Q: An arginine stands on a helix in the middle of this site on an aldolase from a Phycisphaerae bacterium, and a nanobody is modelled against it.

The target sequence, possibly one domain of the enzyme, is MSSGFNQREEGNEAKIKHDSDVHFRIQARRDKLLGEWVAAQLGLEGDAAAKYALEVVKADIQEPGDDDVLKKILADFKKHGIDHSEDAVSQRMAEFESIATEQVHQEGFDADD

The starting nanobody is EVQLVESGGGLVRAGGSLRLSCAASLRNNHIGALPMGWFRQDPGKEREFVAAIDMLSGRTSYPDSVKGRFTISKDNARNAVYLQMNNLKPEDTAVYYCAVDLFGTRNPEEYNYWGQGTQVTVSS

Structure prediction before any mutation:
Amino acid sequence: MSSGFNQREEGNEAKIKHDSDVHFRIQARRDKLLGEWVAAQLGLEGDAAAKYALEVVKADIQEPGDDDVLKKILADFKKHGIDHSEDAVSQRMAEFESIATEQVHQEGFDADD
Amino acid sequence: EVQLVESGGGLVRAGGSLRLSCAASLRNNHIGALPMGWFRQDPGKEREFVAAIDMLSGRTSYPDSVKGRFTISKDNARNAVYLQMNNLKPEDTAVYYCAVDLFGTRNPEEYNYWGQGTQVTVSS
């Protein structure tokens, strides 16, 4: 009896952890795509573009939510004299999140669902 | 800030075994949701891929040079990976690095976040 309840609690925790990890993987992929797009807007190429995309992922890892990533991108655009509204950047973030979701699902880790 | 912490390196005689461990030392408990792997490097040489595991799917990958001797495994609850190294040879001597693909691409050539490394020395 009690071991059955313990197995359900452990199973629920494992599923919550898995779903949270999948979401994190999607966010990391979104941040890569977003960072590459921003780098192109800033005129970065090659290693500099890859380094910028990595900075975007790192900013998101440090704090949950999209606010730190959005703030970084808007500040970097302002620093380079590029005029993008907060709404325009937020729209791009949502588009890349949708693409990232499809890419992560296509890679097959959800085959057990 | 994200840090990868390797342990388990040391000196061992040829034919022996070592087990390396790598855990994310960080406030964010999800770094282990990304692909993780082991690489090794001799001084003056390029880093060589040794093993990778996708923490979500459990898929593993090895080059022929270590296949059958080395086994990568994972512990998702601890955001950790392990490298069991058996039948060690002097040519396995190197600094072994834990690495993460922060972009989540599963491409071994795109590992972009690295630990400090742990020395493995195999004496004849």

How do they meet?

A: That residue is the target's Arg25, and it forms a salt bridge with the nanobody's Asp54 in CDR2. CDR1 lies along the same helix, while CDR3 reaches across to another. Numbering runs sequentially along each chain and follows no antibody scheme. All structures and effects here come from a prediction model, so real binding may differ. Each mutant is compared with its parent, the best design up to that point.

Q: What does F103G/Y113F do in CDR3?

A: Predicted affinity is about the same, so the parent stays. The binder's Phe103 rests against the target's Lys32, Ala53, Leu54 and Val57, whereas glycine keeps only the backbone hydrogen bond to Arg29. Phe113 just grazes the target's Lys58, which the tyrosine lies against. A new salt bridge from the binder's Glu110 to the target's Lys32 may offset these losses, but the mutations cannot be judged separately.

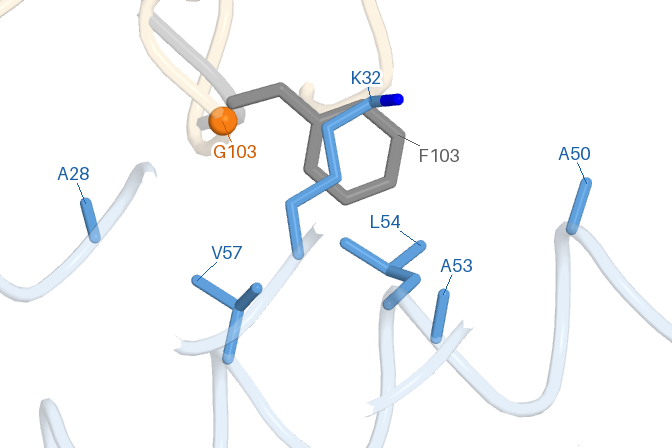
F103G is shown near the target's Lys32, Ala53, Leu54 and Val57, with the old side chain gray, the new one orange and target residues blue. Dashes in these pictures mark polar contacts in a single prediction; the description keeps to bonds found in a majority of the models.

Q: And G32S, in CDR1?

A: It is predicted to strengthen binding, and this mutant becomes the parent. The glycine has no lasting contact, but serine hydrogen-bonds to the target's Lys17 and Asp21. A small hydroxyl that can both donate and accept probably suits this oppositely charged pair. The binder's Leu26 also settles against the target's Phe24 and Ile61, although some contacts with Arg25 and Arg29 are lost.

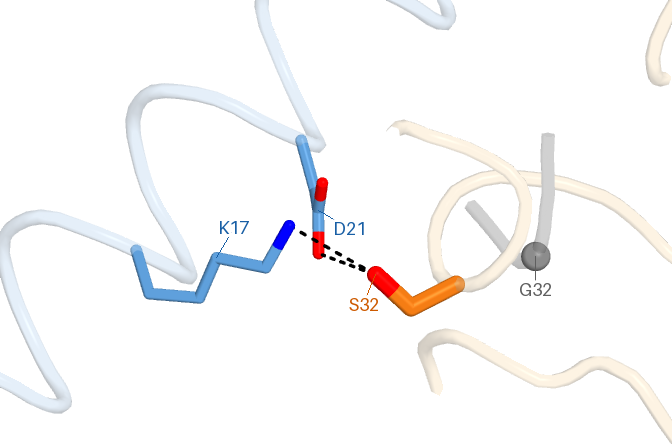
G32S is shown with the target's Lys17 and Asp21.

Q: What about A33Q, next door?

A: Predicted affinity falls sharply. The binder's Ala33 fits against the target's Asp21 and Phe24, with its backbone hydrogen-bonded to Arg25. With glutamine, the model cannot place the nanobody reliably, so there are no new contacts to interpret. The likely cause is too little room for a longer side chain.

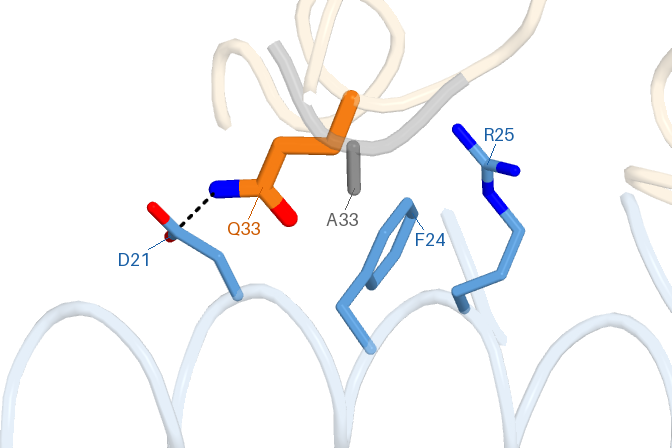
A33Q is shown with the target's Asp21, Phe24 and Arg25.

Q: How does T105H in CDR3 fare?

A: This mutant is predicted to bind more weakly. Histidine keeps the threonine's contact with the target's Lys32, and also leans on Arg29 and hydrogen-bonds to it. Yet in CDR1, Leu26 leaves the target's Phe24 and Ile61, and Ser32 loses its bond to Lys17. The larger ring may shift the nanobody, making a local gain costly elsewhere.

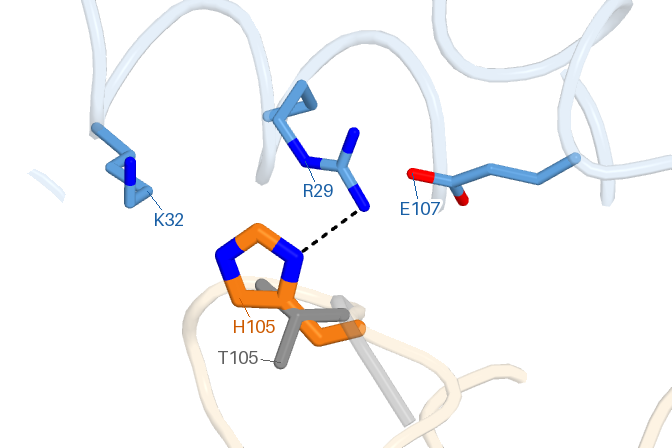
T105H is shown with the target's Arg29, Lys32 and Glu107.

Q: What happens with R27I/L34K, both in CDR1?

A: Predicted affinity falls. The binder's Arg27 only brushes the target's Ile61 and Gln62, and isoleucine makes no persistent contact. Leu34 lies against the target's Phe24, while lysine merely skims Arg25 and Ala28. The binder's Leu26 also loses its hold on Phe24 and Ile61. Trading a hydrophobic contact for a positive charge near an arginine looks unfavorable, though either mutation could be responsible.

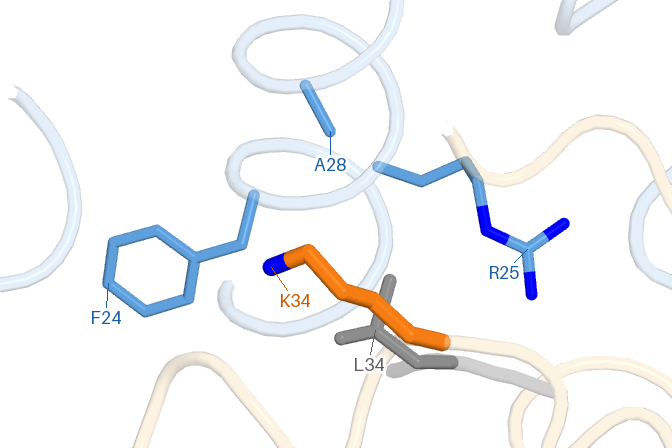
L34K is shown with the target's Phe24, Arg25 and Ala28.

Q: And H30K, in the same loop?

A: The mutation is predicted to weaken binding. The binder's His30 touches the target's Ser20 and Phe24 and hydrogen-bonds to Asp21, but lysine retains only the Phe24 contact. The binder's Leu26 and Asn29 lose their target contacts too. A compact polar ring seems to fit here better than a flexible charged chain.

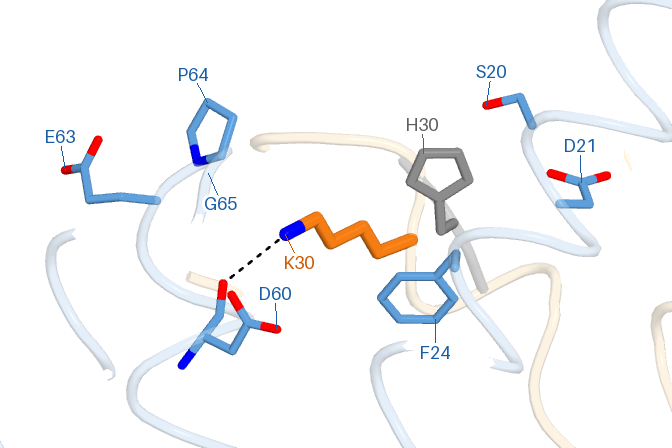
H30K is shown with target residues including Ser20, Asp21, Phe24 and Asp60.

Q: What does R106G do in CDR3?

A: Predicted affinity rises, and the mutation is carried forward alongside G32S. The binder's Arg106 hydrogen-bonds to the backbone of the target's Glu107, but it also puts a positive charge close to Arg25. Glycine has no regular contact with the target. Relief from that repulsion plausibly outweighs the lost bond.

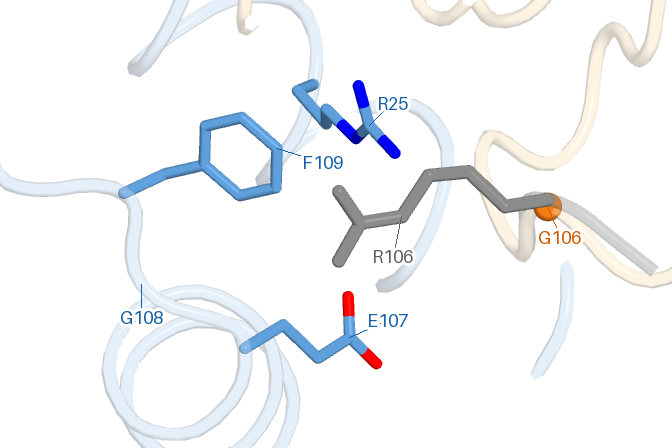
R106G is shown with the target's Arg25, Glu107, Gly108 and Phe109.

Q: How about N107R, one position along?

A: Predicted affinity is essentially unchanged, and the mutation is not kept. Neither asparagine nor arginine engages the target consistently from here, which probably explains why the added charge matters so little.

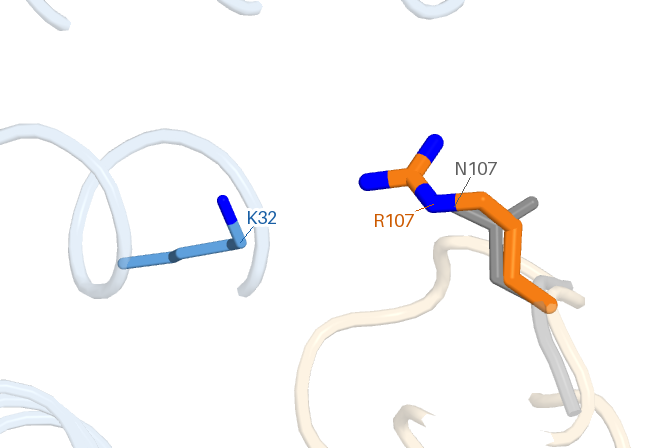
N107R is shown with the target's Lys32.

Q: What is the effect of D54L in CDR2?

A: The mutant is predicted to bind far more weakly. The binder's Asp54 pairs with the target's Arg25 and touches Phe109, whereas leucine only grazes Ala111. Losing the arginine's negative partner is the likely cause. A new salt bridge between the binder's Arg27 and the target's Glu63 does not make up for it.

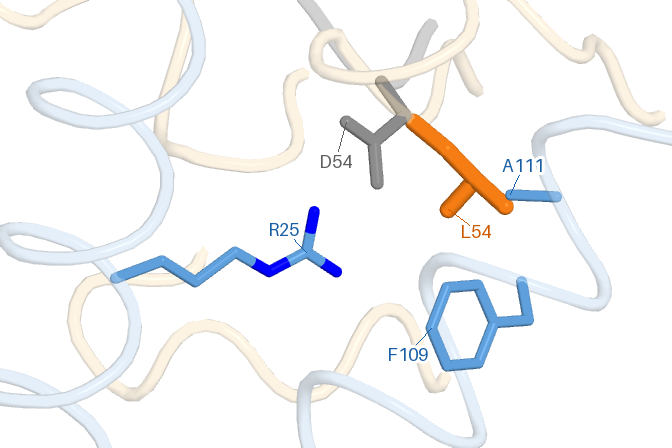
D54L is shown with the target's Arg25, Phe109 and Ala111.

Q: And L102I, in CDR3?

A: It makes no appreciable difference to predicted affinity, so the parent is retained. The binder's Leu102 sits against the target's Leu54 and Lys58. Isoleucine meets Val57 instead, and the binder's Tyr113 picks up Leu54. This hydrophobic stretch of helix seems to accept either shape.

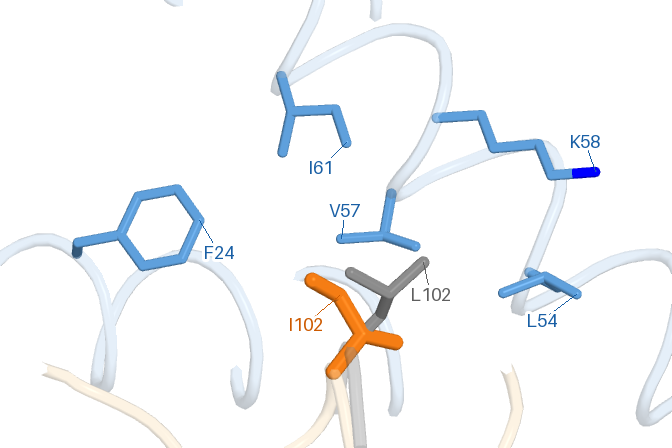
L102I is shown with target residues including Leu54, Val57 and Lys58.

Q: What comes of L56A in CDR2?

A: A large fall in predicted affinity follows. The binder's Leu56 spans the target's His18, Val22 and Phe109, but alanine reaches only Phe109. In CDR1, His30 and Ser32 also lose their hydrogen bonds to the target's Asp21. The leucine's bulk probably fills this patch and helps steady the neighboring loop.

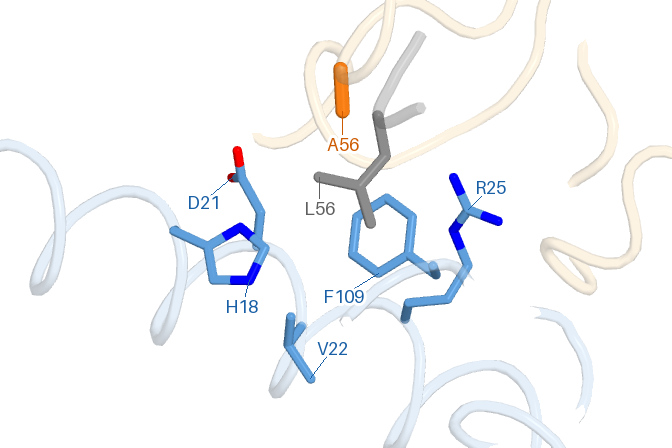
L56A is shown with target residues including His18, Val22 and Phe109.

Q: What about its neighbor, with S57R?

A: Predicted affinity falls. The binder's Ser57 touches the target's Phe109, and arginine keeps that contact while adding Gly108. The binder's Leu56 also gains a contact with the target's Arg25. These changes do not explain the decline.

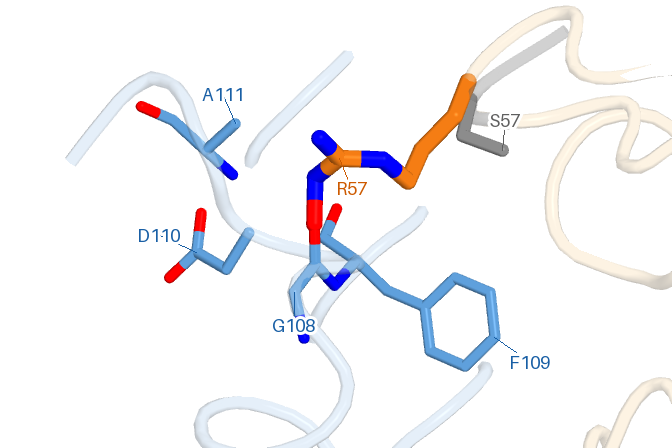
S57R is shown with the target's Gly108, Phe109, Asp110 and Ala111.

Q: How does G104V in CDR3 turn out?

A: It is predicted to weaken binding greatly. The backbone of the binder's Gly104 hydrogen-bonds to the target's Arg25 and Arg29. Valine keeps the Arg29 bond but presses its side chain against Arg25 in place of the other, and the binder's Pro35 loses touch with Arg25. Having no side chain probably lets the backbone approach both arginines.

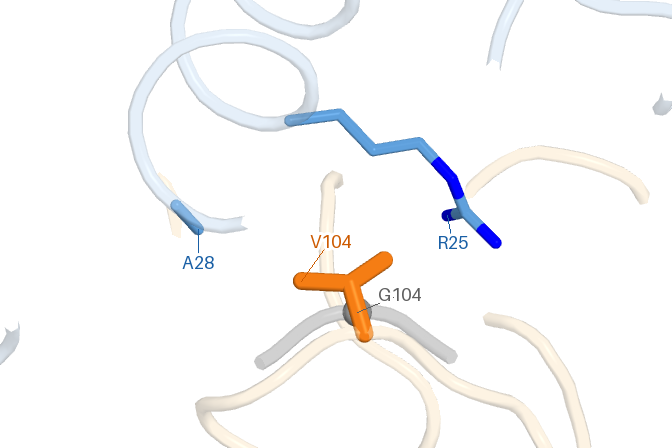
G104V is shown with the target's Arg25 and Ala28.

Q: What does H30K/S32K do in CDR1?

A: This mutant is predicted to bind more weakly. The binder's Lys30 now forms a salt bridge with the target's Asp60, hydrogen-bonds to Gln27 and touches Phe24 and Ile61. However, both mutated positions give up their bonds to the target's Asp21, and the binder's Lys32 brings a like charge near the target's Lys17. Since H30K alone also lowers predicted affinity, the share due to S32K is uncertain.

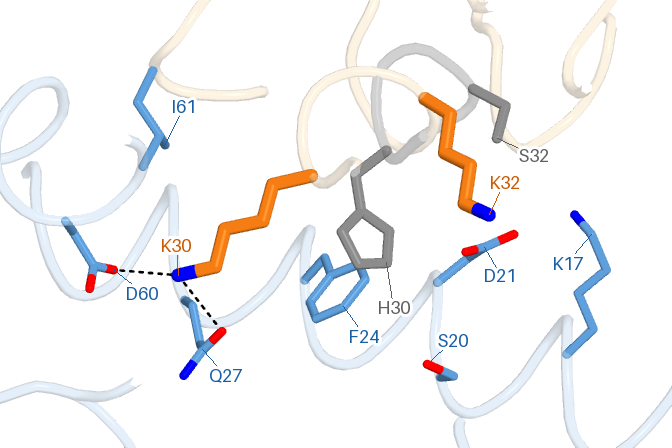
H30K/S32K is shown with target residues including Lys17, Asp21, Phe24, Gln27 and Asp60.

Q: And D54I, in CDR2?

A: Predicted affinity falls, though less steeply than with leucine. The binder's Ile54 makes a backbone hydrogen bond to the target's Arg25, but the aspartate's salt bridge and Phe109 contact are gone. That bond may soften the loss. Both substitutions suggest that this position needs its negative charge.

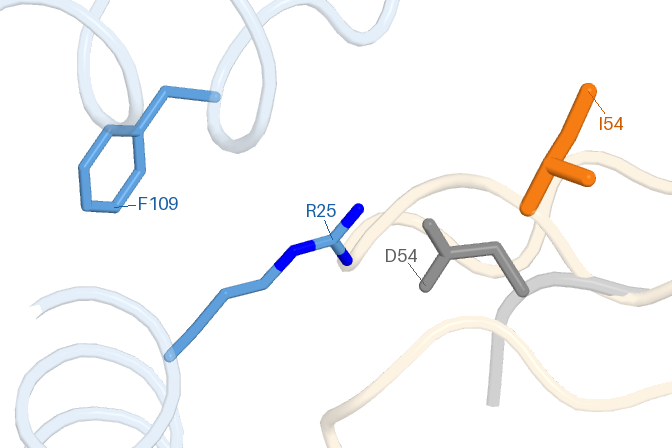
D54I is shown with the target's Arg25 and Phe109.

Q: What happens with F103M in CDR3?

A: The mutation is predicted to weaken binding. Methionine meets the same target residues as phenylalanine, namely Lys32, Ala53, Leu54 and Val57, while the binder's Arg27 loses a bond to the backbone of the target's Gln62. The local contacts offer no clear explanation. A simple need for an aromatic ring does not fit either, since glycine here is tolerated alongside Y113F in an earlier parent.

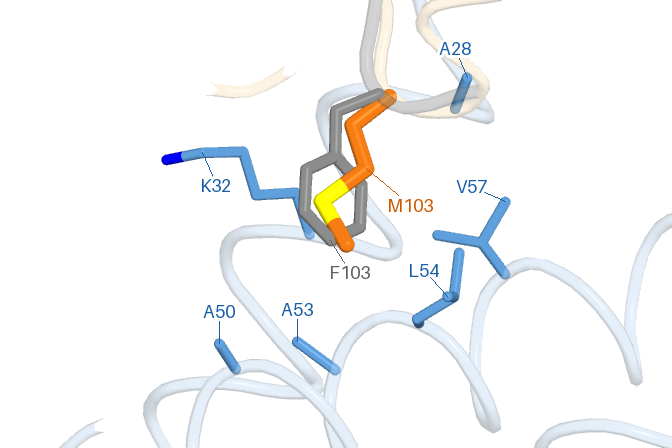
F103M is shown with target residues including Lys32, Ala53, Leu54 and Val57.

Q: What about N28G/E110D, in CDR1 and CDR3?

A: This mutant is predicted to bind more tightly and becomes the parent. Before and after, binder position 28 only brushes the target's Lys17, and position 110 only brushes its Lys32. Elsewhere, the binder's Arg27 moves from the target's Gln62 to Pro64, Thr105 gains contact with Arg29, and Leu102 leaves Lys58. The loops may settle differently, but the contacts give no firm reason, and neither mutation can be credited alone.

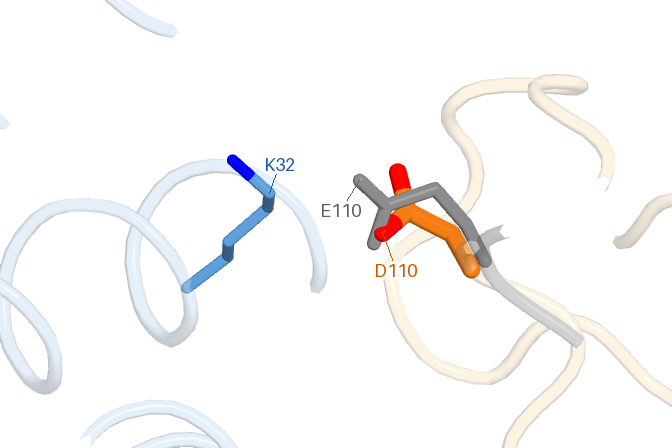
E110D is shown with the target's Lys32.

Q: Which design is best overall?

A: It is the one combining N28G/G32S/R106G/E110D, which has a confidently modelled interface and is predicted to bind far more tightly than the starting nanobody.

Its sequence is EVQLVESGGGLVRAGGSLRLSCAASLRGNHISALPMGWFRQDPGKEREFVAAIDMLSGRTSYPDSVKGRFTISKDNARNAVYLQMNNLKPEDTAVYYCAVDLFGTGNPEDYNYWGQGTQVTVSS

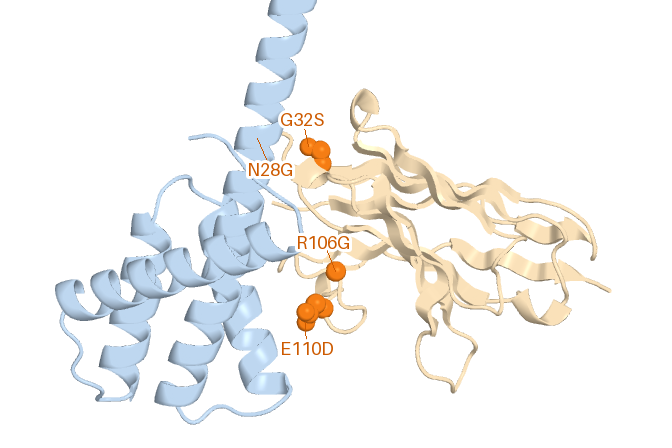
The whole final complex is shown with the target pale blue, the binder pale orange and the side chains that differ from the start as orange spheres.

Q: What does this target want from a binder?

A: The predictions favor a close, complementary fit around the target's Arg25. On the binder, that means a negative charge at Asp54, an unobstructed backbone at Gly104, a small side chain at Ala33, and glycine in place of the positive charge at position 106. Along the same helix, they favor His30 and Ser32 as compact hydrogen-bond partners for the target's Asp21, with the serine also reaching Lys17.

Hydrophobic contacts surround this polar center. The binder's Leu56 needs enough bulk to reach the target's His18 as well as Phe109, and its Leu26 and Leu34 cover Phe24. Against the helix bearing the target's Leu54 and Val57, binder position 102 accepts leucine or isoleucine, and phenylalanine is preferred to methionine at 103. The gain from Gly28 and Asp110 is supported only as a pair.

The predictions argue against crowding binder positions 33 and 104, making 54 hydrophobic, shrinking 56, or placing positive charges beside the target's Arg25 and Lys17. They also disfavor lysine at 30, arginine at 57 and histidine at 105, even where those larger side chains add contacts.